The target was a DivIVA domain-containing protein from Agrococcus.

Target sequence: MLTADDVISARFATTRFGPGYDMDAVDDFLDRVARTLRAYAEHDGDGIELLAADIPAQRFSVTTFREGYAQLEVDDFLDRAETALRALEAAALRGPAGA

Starting minibinder sequence: SDILDELMEVLRKVSPKYSHYVILFRRLLRKARGDPELAREIRERLRRIIEELRRIAAASDSGELDPEEVAEQAAKVADEMDELLRESERRLAQ

Backbone model:
């Protein structure tokens, strides 16, 4: 399952002459994903900043005449992040009963 | 690159909850590529931060610091990282 360390270490191919995602916006979003995954790993409910549903809702501006992240690579990675967050959310719902 | 890998390594060891700062400094150094003097200053301050984290890690390994003391010192380093980010972003906006 994708971890916070996987998100922090992730690298994507960049584009120079074709469309790519804005790298600053992607990095800002990955920061929030990493913090959320860390919060789950440390059982810190107050640190959970994102829902799995927020991942497919996220939109990034597209670059055309400057460096950007390869869109397919970012999309594939965020699909893995969404899957990890959905699994963690499901596990949290199955946690200690009745409280 | 290499400095960010070093930062990741020491943050994971000292206080993993702050390891996400590596993403923010990657973004900052990318933005600073057009300002070599600022980029050098950022890297110098990051090296001092890494050295401090290494000292905390060593003190933790030796038992000189207990986990609460490690967390307290790591939080001060996180404040330093926040200050570096804000100061550098302000200079880039000028």
């Amino acid at each position: 399952m994708l971890t916070a360390d996987d998100v922090i270490s992730a690298r994507f191919a960049t584009t120079r002459f074709g469309p790519g995602y804005d790298m600053d916006a992607v990095d800002d979003f990955l920061d929030r994903v990493a913090r959320t995954l860390r919060a789950y790993a440390e059982h810190d409910g107050d640190g959970i900043e994102l829902l799995a549903a927020d991942i497919p809702a996220q939109r990034f501006s597209v670059t055309t005449f400057r460096e950007g992240y390869a869109q397919l690579e970012v999309d594939d990675f965020l699909d893995r992040a969404e899957t990890a967050l959905r699994a963690l959310e499901a596990a949290a719902l199955r946690g200690p009963a009745g409280a | 690159s290499d400095i960010l890998d070093e930062l990741m390594e020491v943050l994971r060891k000292v206080s993993p909850k702050y390891s996400h700062y590596v993403i923010l400094f990657r973004r900052l150094l990318r933005k600073a590529r057009g300002d070599p003097e600022l980029a050098r200053e950022i890297r110098e301050r990051l090296r001092r931060i890494i050295e401090e984290l290494r000292r905390i890690a060593a003190a933790s390994d030796s038992g000189e610091l207990d986990p609460e003391e490690v967390a307290e010192q790591a939080a001060k380093v996180a404040d330093e990282m926040d200050e570096l980010l804000r100061e550098s972003e302000r200079r880039l906006a000028q």

All structures and binding effects described here were predicted by computation, and none is an experimental result.

## Round 1: Arg30Ile

Binder Arg30, on helix 2, formed salt bridges with target Asp24 and Asp27 and hydrogen bonds with Tyr69 and the Met23 backbone. With isoleucine there, the modelled interaction got weaker, and the starting design remained the parent sequence. The variant could not be placed reliably, probably because a short hydrocarbon cannot sustain that polar network.

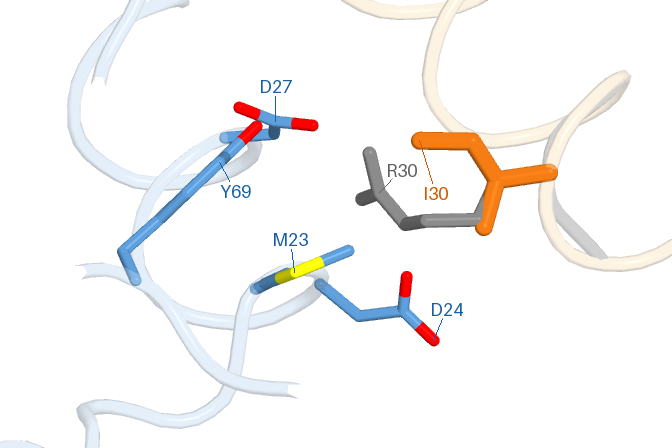
Arg30Ile is overlaid on the earlier pose, with the old side chain gray, the new one orange, and target Met23, Asp24, Asp27 and Tyr69 blue. The close-ups each come from a single predicted structure, whose polar contacts are dashed; a bond that most other predictions lack is treated as absent in the text.

## Round 2: His20Gln

His20, on binder helix 2, hydrogen-bonded to target Asp31 and lay against Arg35. Glutamine was disfavored by the calculation and dropped. No dependable binding pose emerged. Glutamine can also donate hydrogen bonds, so the shape of the histidine ring may have mattered.

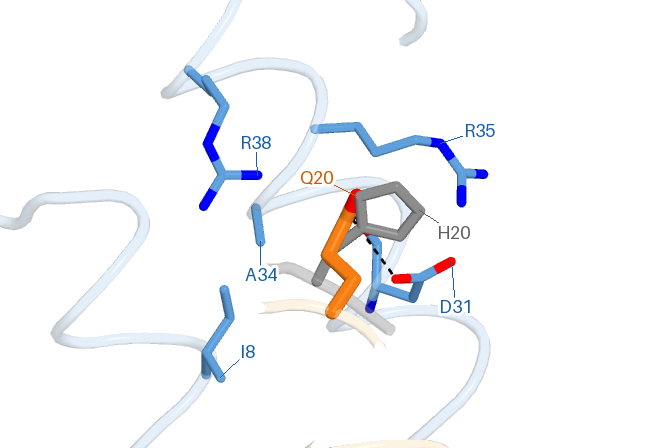
His20Gln is shown with target Ile8, Asp31, Ala34, Arg35 and Arg38.

## Round 3: Arg27Lys

Binder Arg27 extended from helix 2 across target Asp24, Asp27 and Asp28, forming a salt bridge with the last. The lysine variant was expected to be a much stronger binder and became the parent sequence. Lys27 kept the salt bridge and rested against Asp24 and Asp27. Its compact charged tip may suit this acidic patch, but such similar contacts did not explain so large a gain.

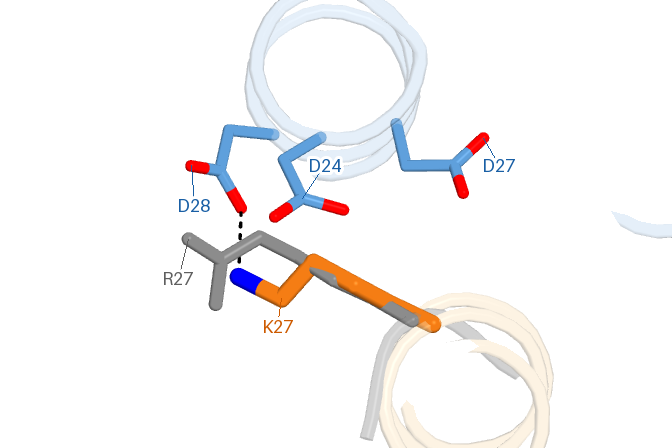
Arg27Lys is shown beside target Asp24, Asp27 and Asp28.

## Round 4: Ser19Ala

Ser19, on binder helix 2, made a hydrogen bond to target Arg38. Alanine was expected to help and was carried forward. It gave up that bond and only grazed target Ile8 and Arg38. A small nonpolar residue may fit more easily here, and alanine also stabilizes helices better than serine.

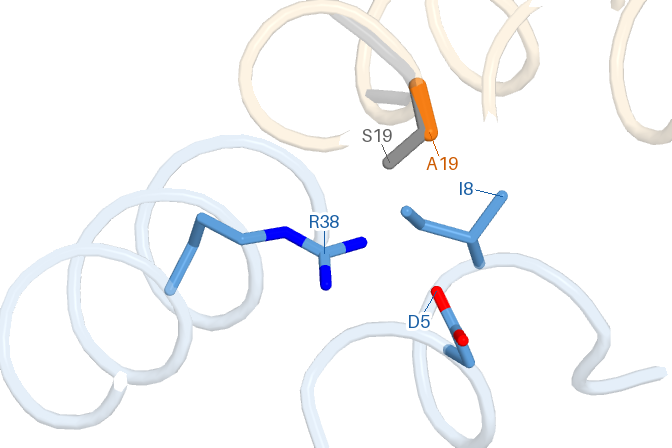
Ser19Ala is shown with target Asp5, Ile8 and Arg38.

## Round 5: Lys17Arg/Ala39Glu

Binder Lys17, on helix 2, brushed target Arg38 and Glu42, while Ala39 on helix 3 had no lasting contact. The modelled interaction was essentially unchanged by the pair, and the parent sequence stayed. Arg17 made faint contact with target Arg38, Glu42 and Asp44, and Glu39 remained off the interface. Either basic residue seemed acceptable at position 17.

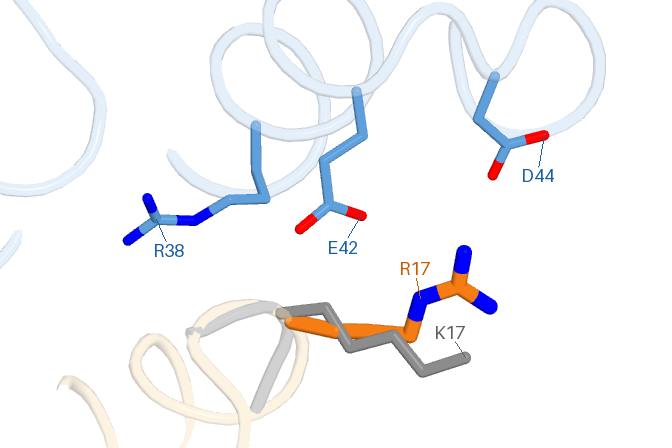
Lys17Arg is shown near target Arg38, Glu42 and Asp44.

## Round 6: Lys17Leu

Leucine replaced the same binder lysine, with its light contacts to target Arg38 and Glu42. The calculation strongly disfavored this mutation, and it was not kept. The binder had no well-defined placement. Lysine's sparse contacts did not account for this, though its charge may have supplied longer-range attraction to target Glu42 and Asp44.

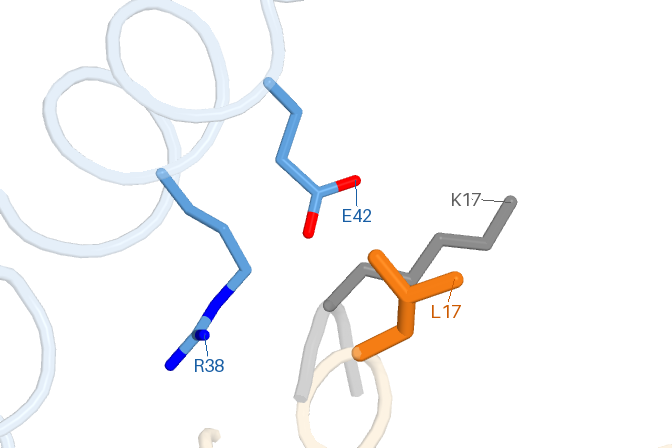
Lys17Leu is shown with target Arg38 and Glu42.

## Round 7: Met8Phe/Tyr21Lys

Met8, on binder helix 1, sat against target Asp5 and Ile8, whereas Tyr21 on helix 2 had no regular partner on the target. The modelled interaction got stronger, and both mutations entered the parent sequence. Phe8 met the same target residues, and Lys21 stayed out of contact. A rigid ring may cover Ile8 better than methionine, but neither mutation was tested alone.

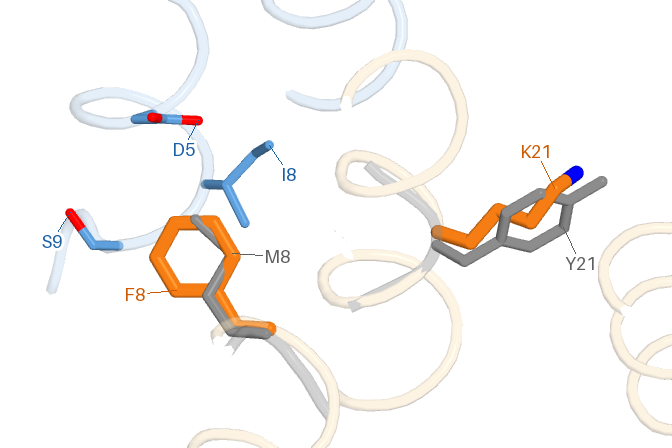
Met8Phe/Tyr21Lys is shown with target Asp5, Ile8 and Ser9.

## Round 8: Phe8Val/Leu24Lys

Binder Phe8 covered target Asp5 and Ile8, and Leu24 on helix 2 leaned on target Asp31. Replacing both was expected to hurt considerably, so the parent sequence stood. Val8 reached only Ile8, and Lys24 scarcely met Asp31. Elsewhere, binder Lys27 and Lys31 lost close packing with target Asp28 and Asp24, respectively. Reduced surface coverage was a plausible cause, with each mutation's share unknown.

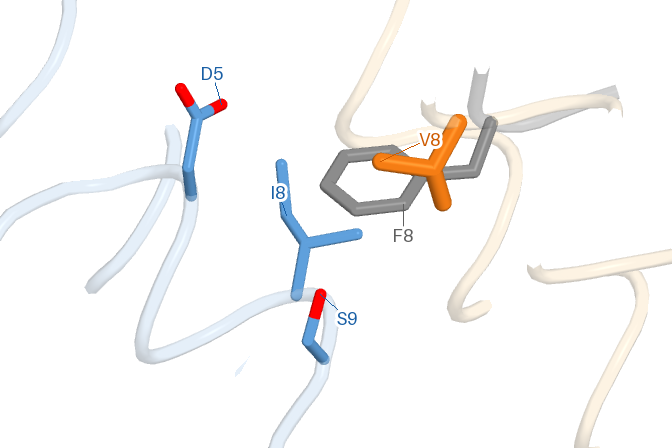
Phe8Val is shown beside target Asp5, Ile8 and Ser9.

## Round 9: Ala19Gln

Binder Ala19 made only glancing contact with target Ile8 and Arg38. Glutamine made the modelled interaction much weaker and was discarded. It hydrogen-bonded to Arg38, but binder Arg12 no longer lay against target Asp5, and binder Arg26 moved its hydrogen bond from the backbone of target Ile8 to that of Ala10. The longer side chain may have disturbed how the helices seated.

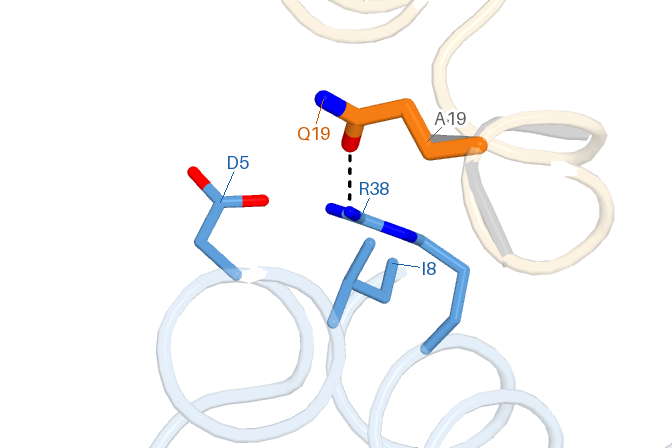
Ala19Gln is shown among target Asp5, Ile8 and Arg38.

## Round 10: Pro16Asp

Pro16, early in binder helix 2, rested on target Arg38 and also engaged it through a backbone hydrogen bond. The aspartate variant was expected to be a weaker binder and was set aside. Asp16 lost those contacts and sat near target Asp5, although binder Lys17 now lay against Arg38. Repulsion between the aspartates and the loss of proline's rigidity could both have contributed.

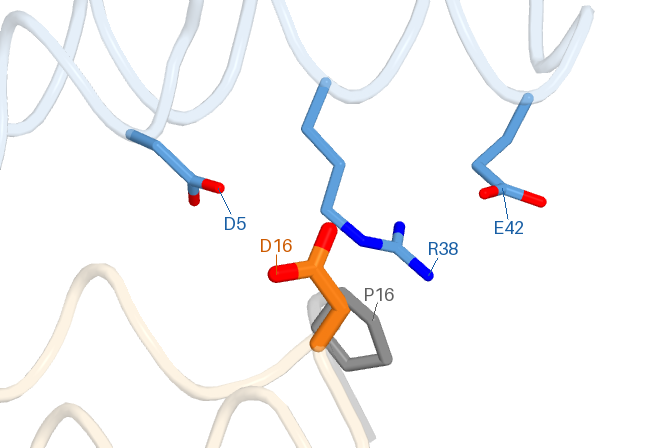
Pro16Asp is shown with target Asp5, Arg38 and Glu42.

## Round 11: Asp5Asn

The binder's own Asp5, on helix 1, formed a salt bridge with target Arg11. Asparagine was neither favored nor disfavored by the calculation, and aspartate was retained. Asn5 only skimmed Arg11, suggesting that the salt bridge contributed little, as is common for ion pairs exposed to water.

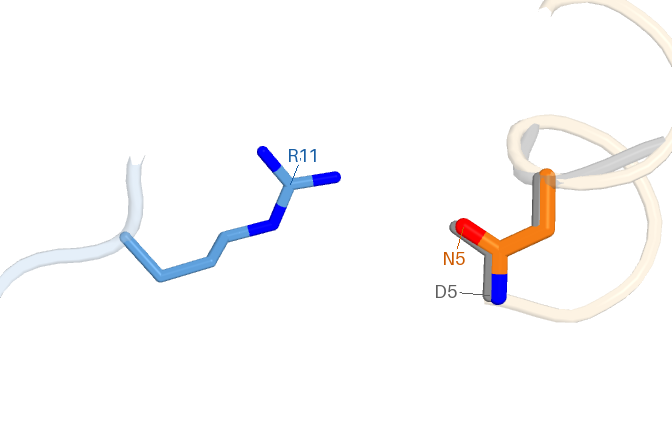
Binder Asp5Asn is shown next to target Arg11.

## Round 12: Ala19Glu/Arg33Ala

On binder helix 2, Ala19 lay just within reach of target Ile8 and Arg38, and Arg33 paired with target Glu67. These mutations were strongly disfavored by the calculation and dropped. Glu19 met Ile8 and formed a salt bridge with Arg38, but also approached the negative target Asp5. Ala33 lost Glu67, and binder Pro16 lost its backbone bond to Arg38. Crowding at position 19 would agree with round 9, though repulsion and the missing Arg33 may also have counted.

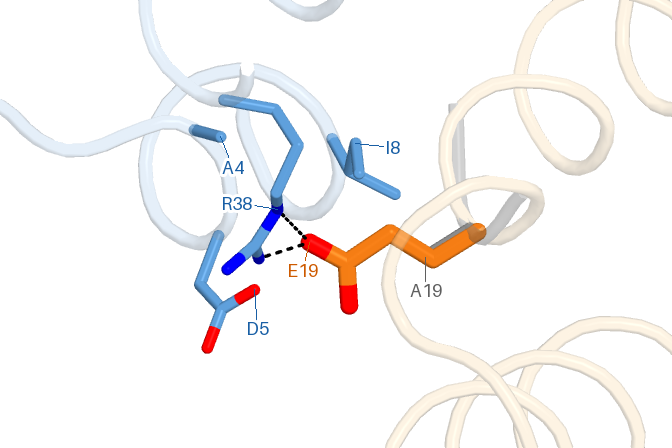
Ala19Glu is shown with target Ala4, Asp5, Ile8 and Arg38.

## Round 13: His20Lys/Lys31Tyr

Binder His20 hydrogen-bonded to target Asp31 and contacted Arg35, while Lys31, farther along helix 2, formed a salt bridge with target Asp24. The modelled interaction became far weaker, leaving the parent sequence unchanged. No trustworthy pose was found. Losing histidine had already hurt in round 2, and lysine there might repel Arg35, but the effect of Tyr31 could not be separated.

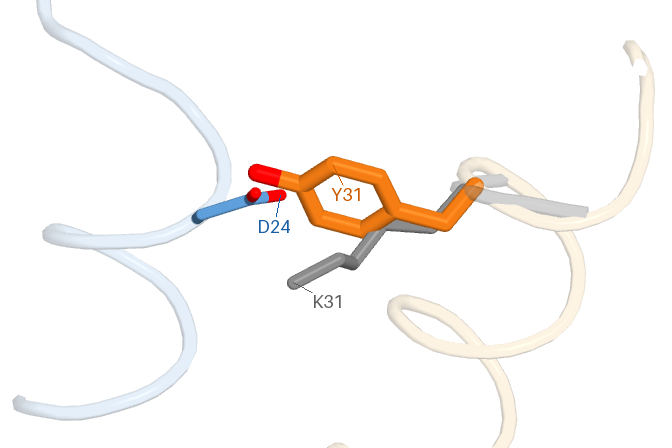
Lys31Tyr is overlaid on the earlier pose beside target Asp24.

## Round 14: Arg12Pro/Leu24Phe

Arg12, on binder helix 1, formed a salt bridge with target Asp5, and binder Leu24 touched target Asp31. The variant was expected to be a much weaker binder and was not kept. Pro12 hardly reached Asp5, whereas Phe24 still lay on Asp31. Binder Arg30 also lost its bond to the target Met23 backbone. Proline was a plausible cause, since it removes the charge and disrupts helices, but it was not tested alone.

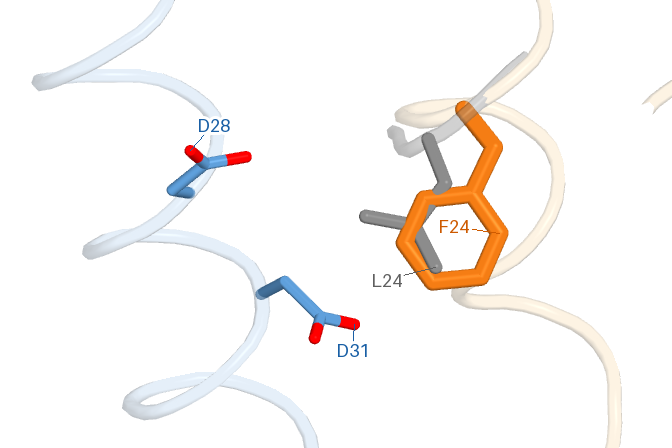
Leu24Phe is shown with target Asp28 and Asp31.

## Round 15: Asp2Gly/Ala57Leu

Neither binder Asp2, in the N-terminal loop, nor Ala57, on helix 3, touched the target consistently. The modelled interaction stayed about level, and neither mutation was adopted. Both new residues also lay off the interface, which probably explained the tolerance, although binder Arg12 lost its close packing against target Asp5.

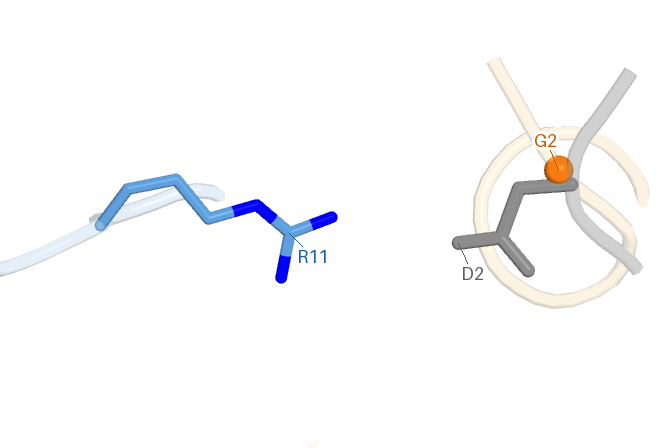
Asp2Gly is shown with target Arg11.

## Round 16: Lys17Asp/Ile23Tyr

Binder Lys17 lightly contacted target Arg38 and Glu42, and Ile23, midway along helix 2, nestled among target Ile8, Asp27, Leu30 and Asp31. Together the mutations were expected to hurt badly and were rejected. The variant's position on the target was uncertain. Tyrosine may have been too large for the site, and Asp17 reversed a charge that had seemed useful in rounds 5 and 6.

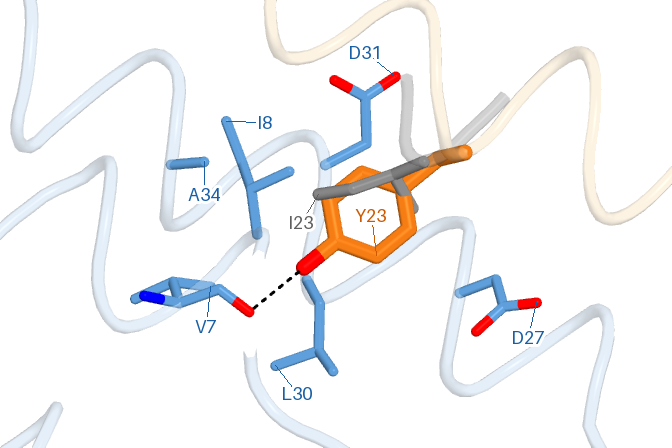
Ile23Tyr is shown among target Val7, Ile8, Asp27, Leu30, Asp31 and Ala34.

## Round 17: Lys27His/Arg30Trp

Binder Lys27 paired with target Asp28, while Arg30 engaged target Met23, Asp24, Asp27 and Tyr69. The calculation heavily disfavored the double mutation, and the parent sequence held. No convincing complex was predicted, most likely because aromatic rings carrying little or no charge could not complement the clustered aspartates.

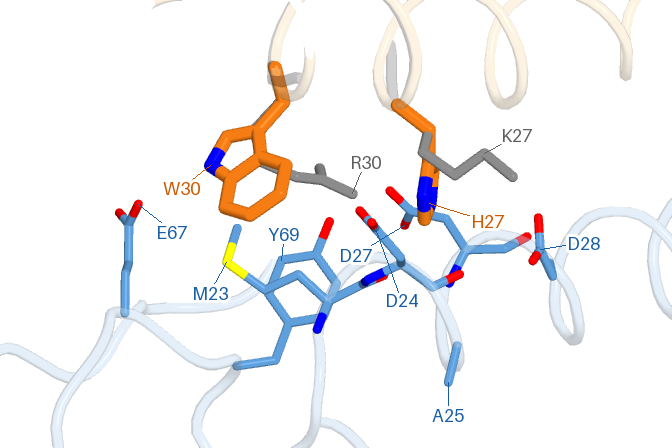
Lys27His/Arg30Trp is overlaid on the earlier pose near target Met23, Asp24, Asp27, Asp28, Glu67 and Tyr69.

## Round 18: Ala57Glu/Ala59Gly

Ala57 and Ala59, on binder helix 3, had no persistent target contacts. Mutating them was expected to make little difference, and both alanines stayed. Glu57 and Gly59 did not engage the target either, consistent with these positions having no direct role in binding.

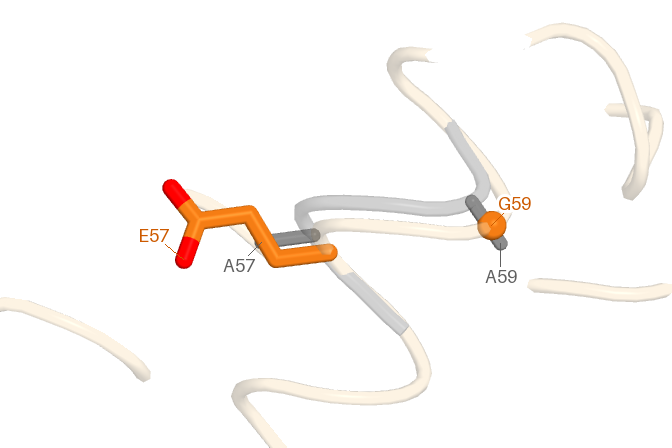
Ala57Glu/Ala59Gly is shown with no target residue near enough to be drawn.

## Final sequence and interface preferences

The best design carried Met8Phe/Ser19Ala/Tyr21Lys/Arg27Lys, from rounds 3, 4 and 7. It was expected to be a much stronger binder than the start, and its interface was predicted with confidence.

Final sequence: SDILDELFEVLRKVSPKYAHKVILFRKLLRKARGDPELAREIRERLRRIIEELRRIAAASDSGELDPEEVAEQAAKVADEMDELLRESERRLAQ

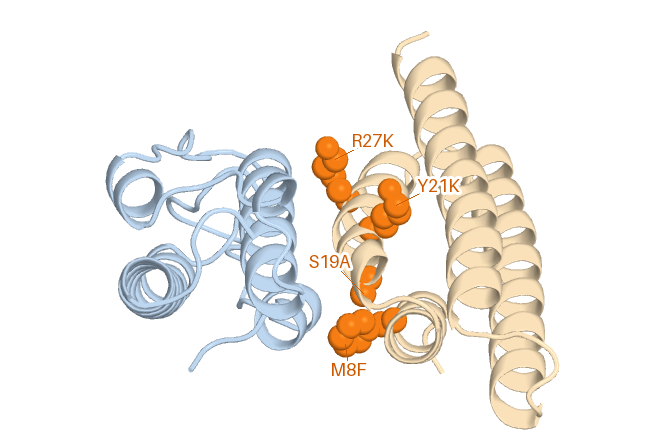
The final complex is shown with the target pale blue, the binder pale orange, and side chains that differ from the start as orange spheres.

The predictions favored a binder whose helix 2 presented positive charge to target Asp24, Asp27 and Asp28. Arginine suited binder position 30, lysine was much preferred to arginine at 27, and Lys31 and Arg33 added salt bridges to target Asp24 and Glu67. Earlier in that helix, the calculation favored proline at 16 against target Arg38, a basic residue at 17, a small alanine at 19, and histidine at 20 against target Asp31 and Arg35.

The favored design also covered target Ile8 with nonpolar Phe8, Val22 and Ile23, laid Leu24 on target Asp31, and paired Arg12 with target Asp5. Support for these choices was less direct, since Val22 was never varied and the others changed only in double mutations.

Changes at binder positions 2, 5, 39, 57 and 59 were tolerated. The predictions argued against removing the positive charge at 17 or 30, placing an acid near target Asp5, and lengthening the side chain at 19, even when that added a polar bond to target Arg38.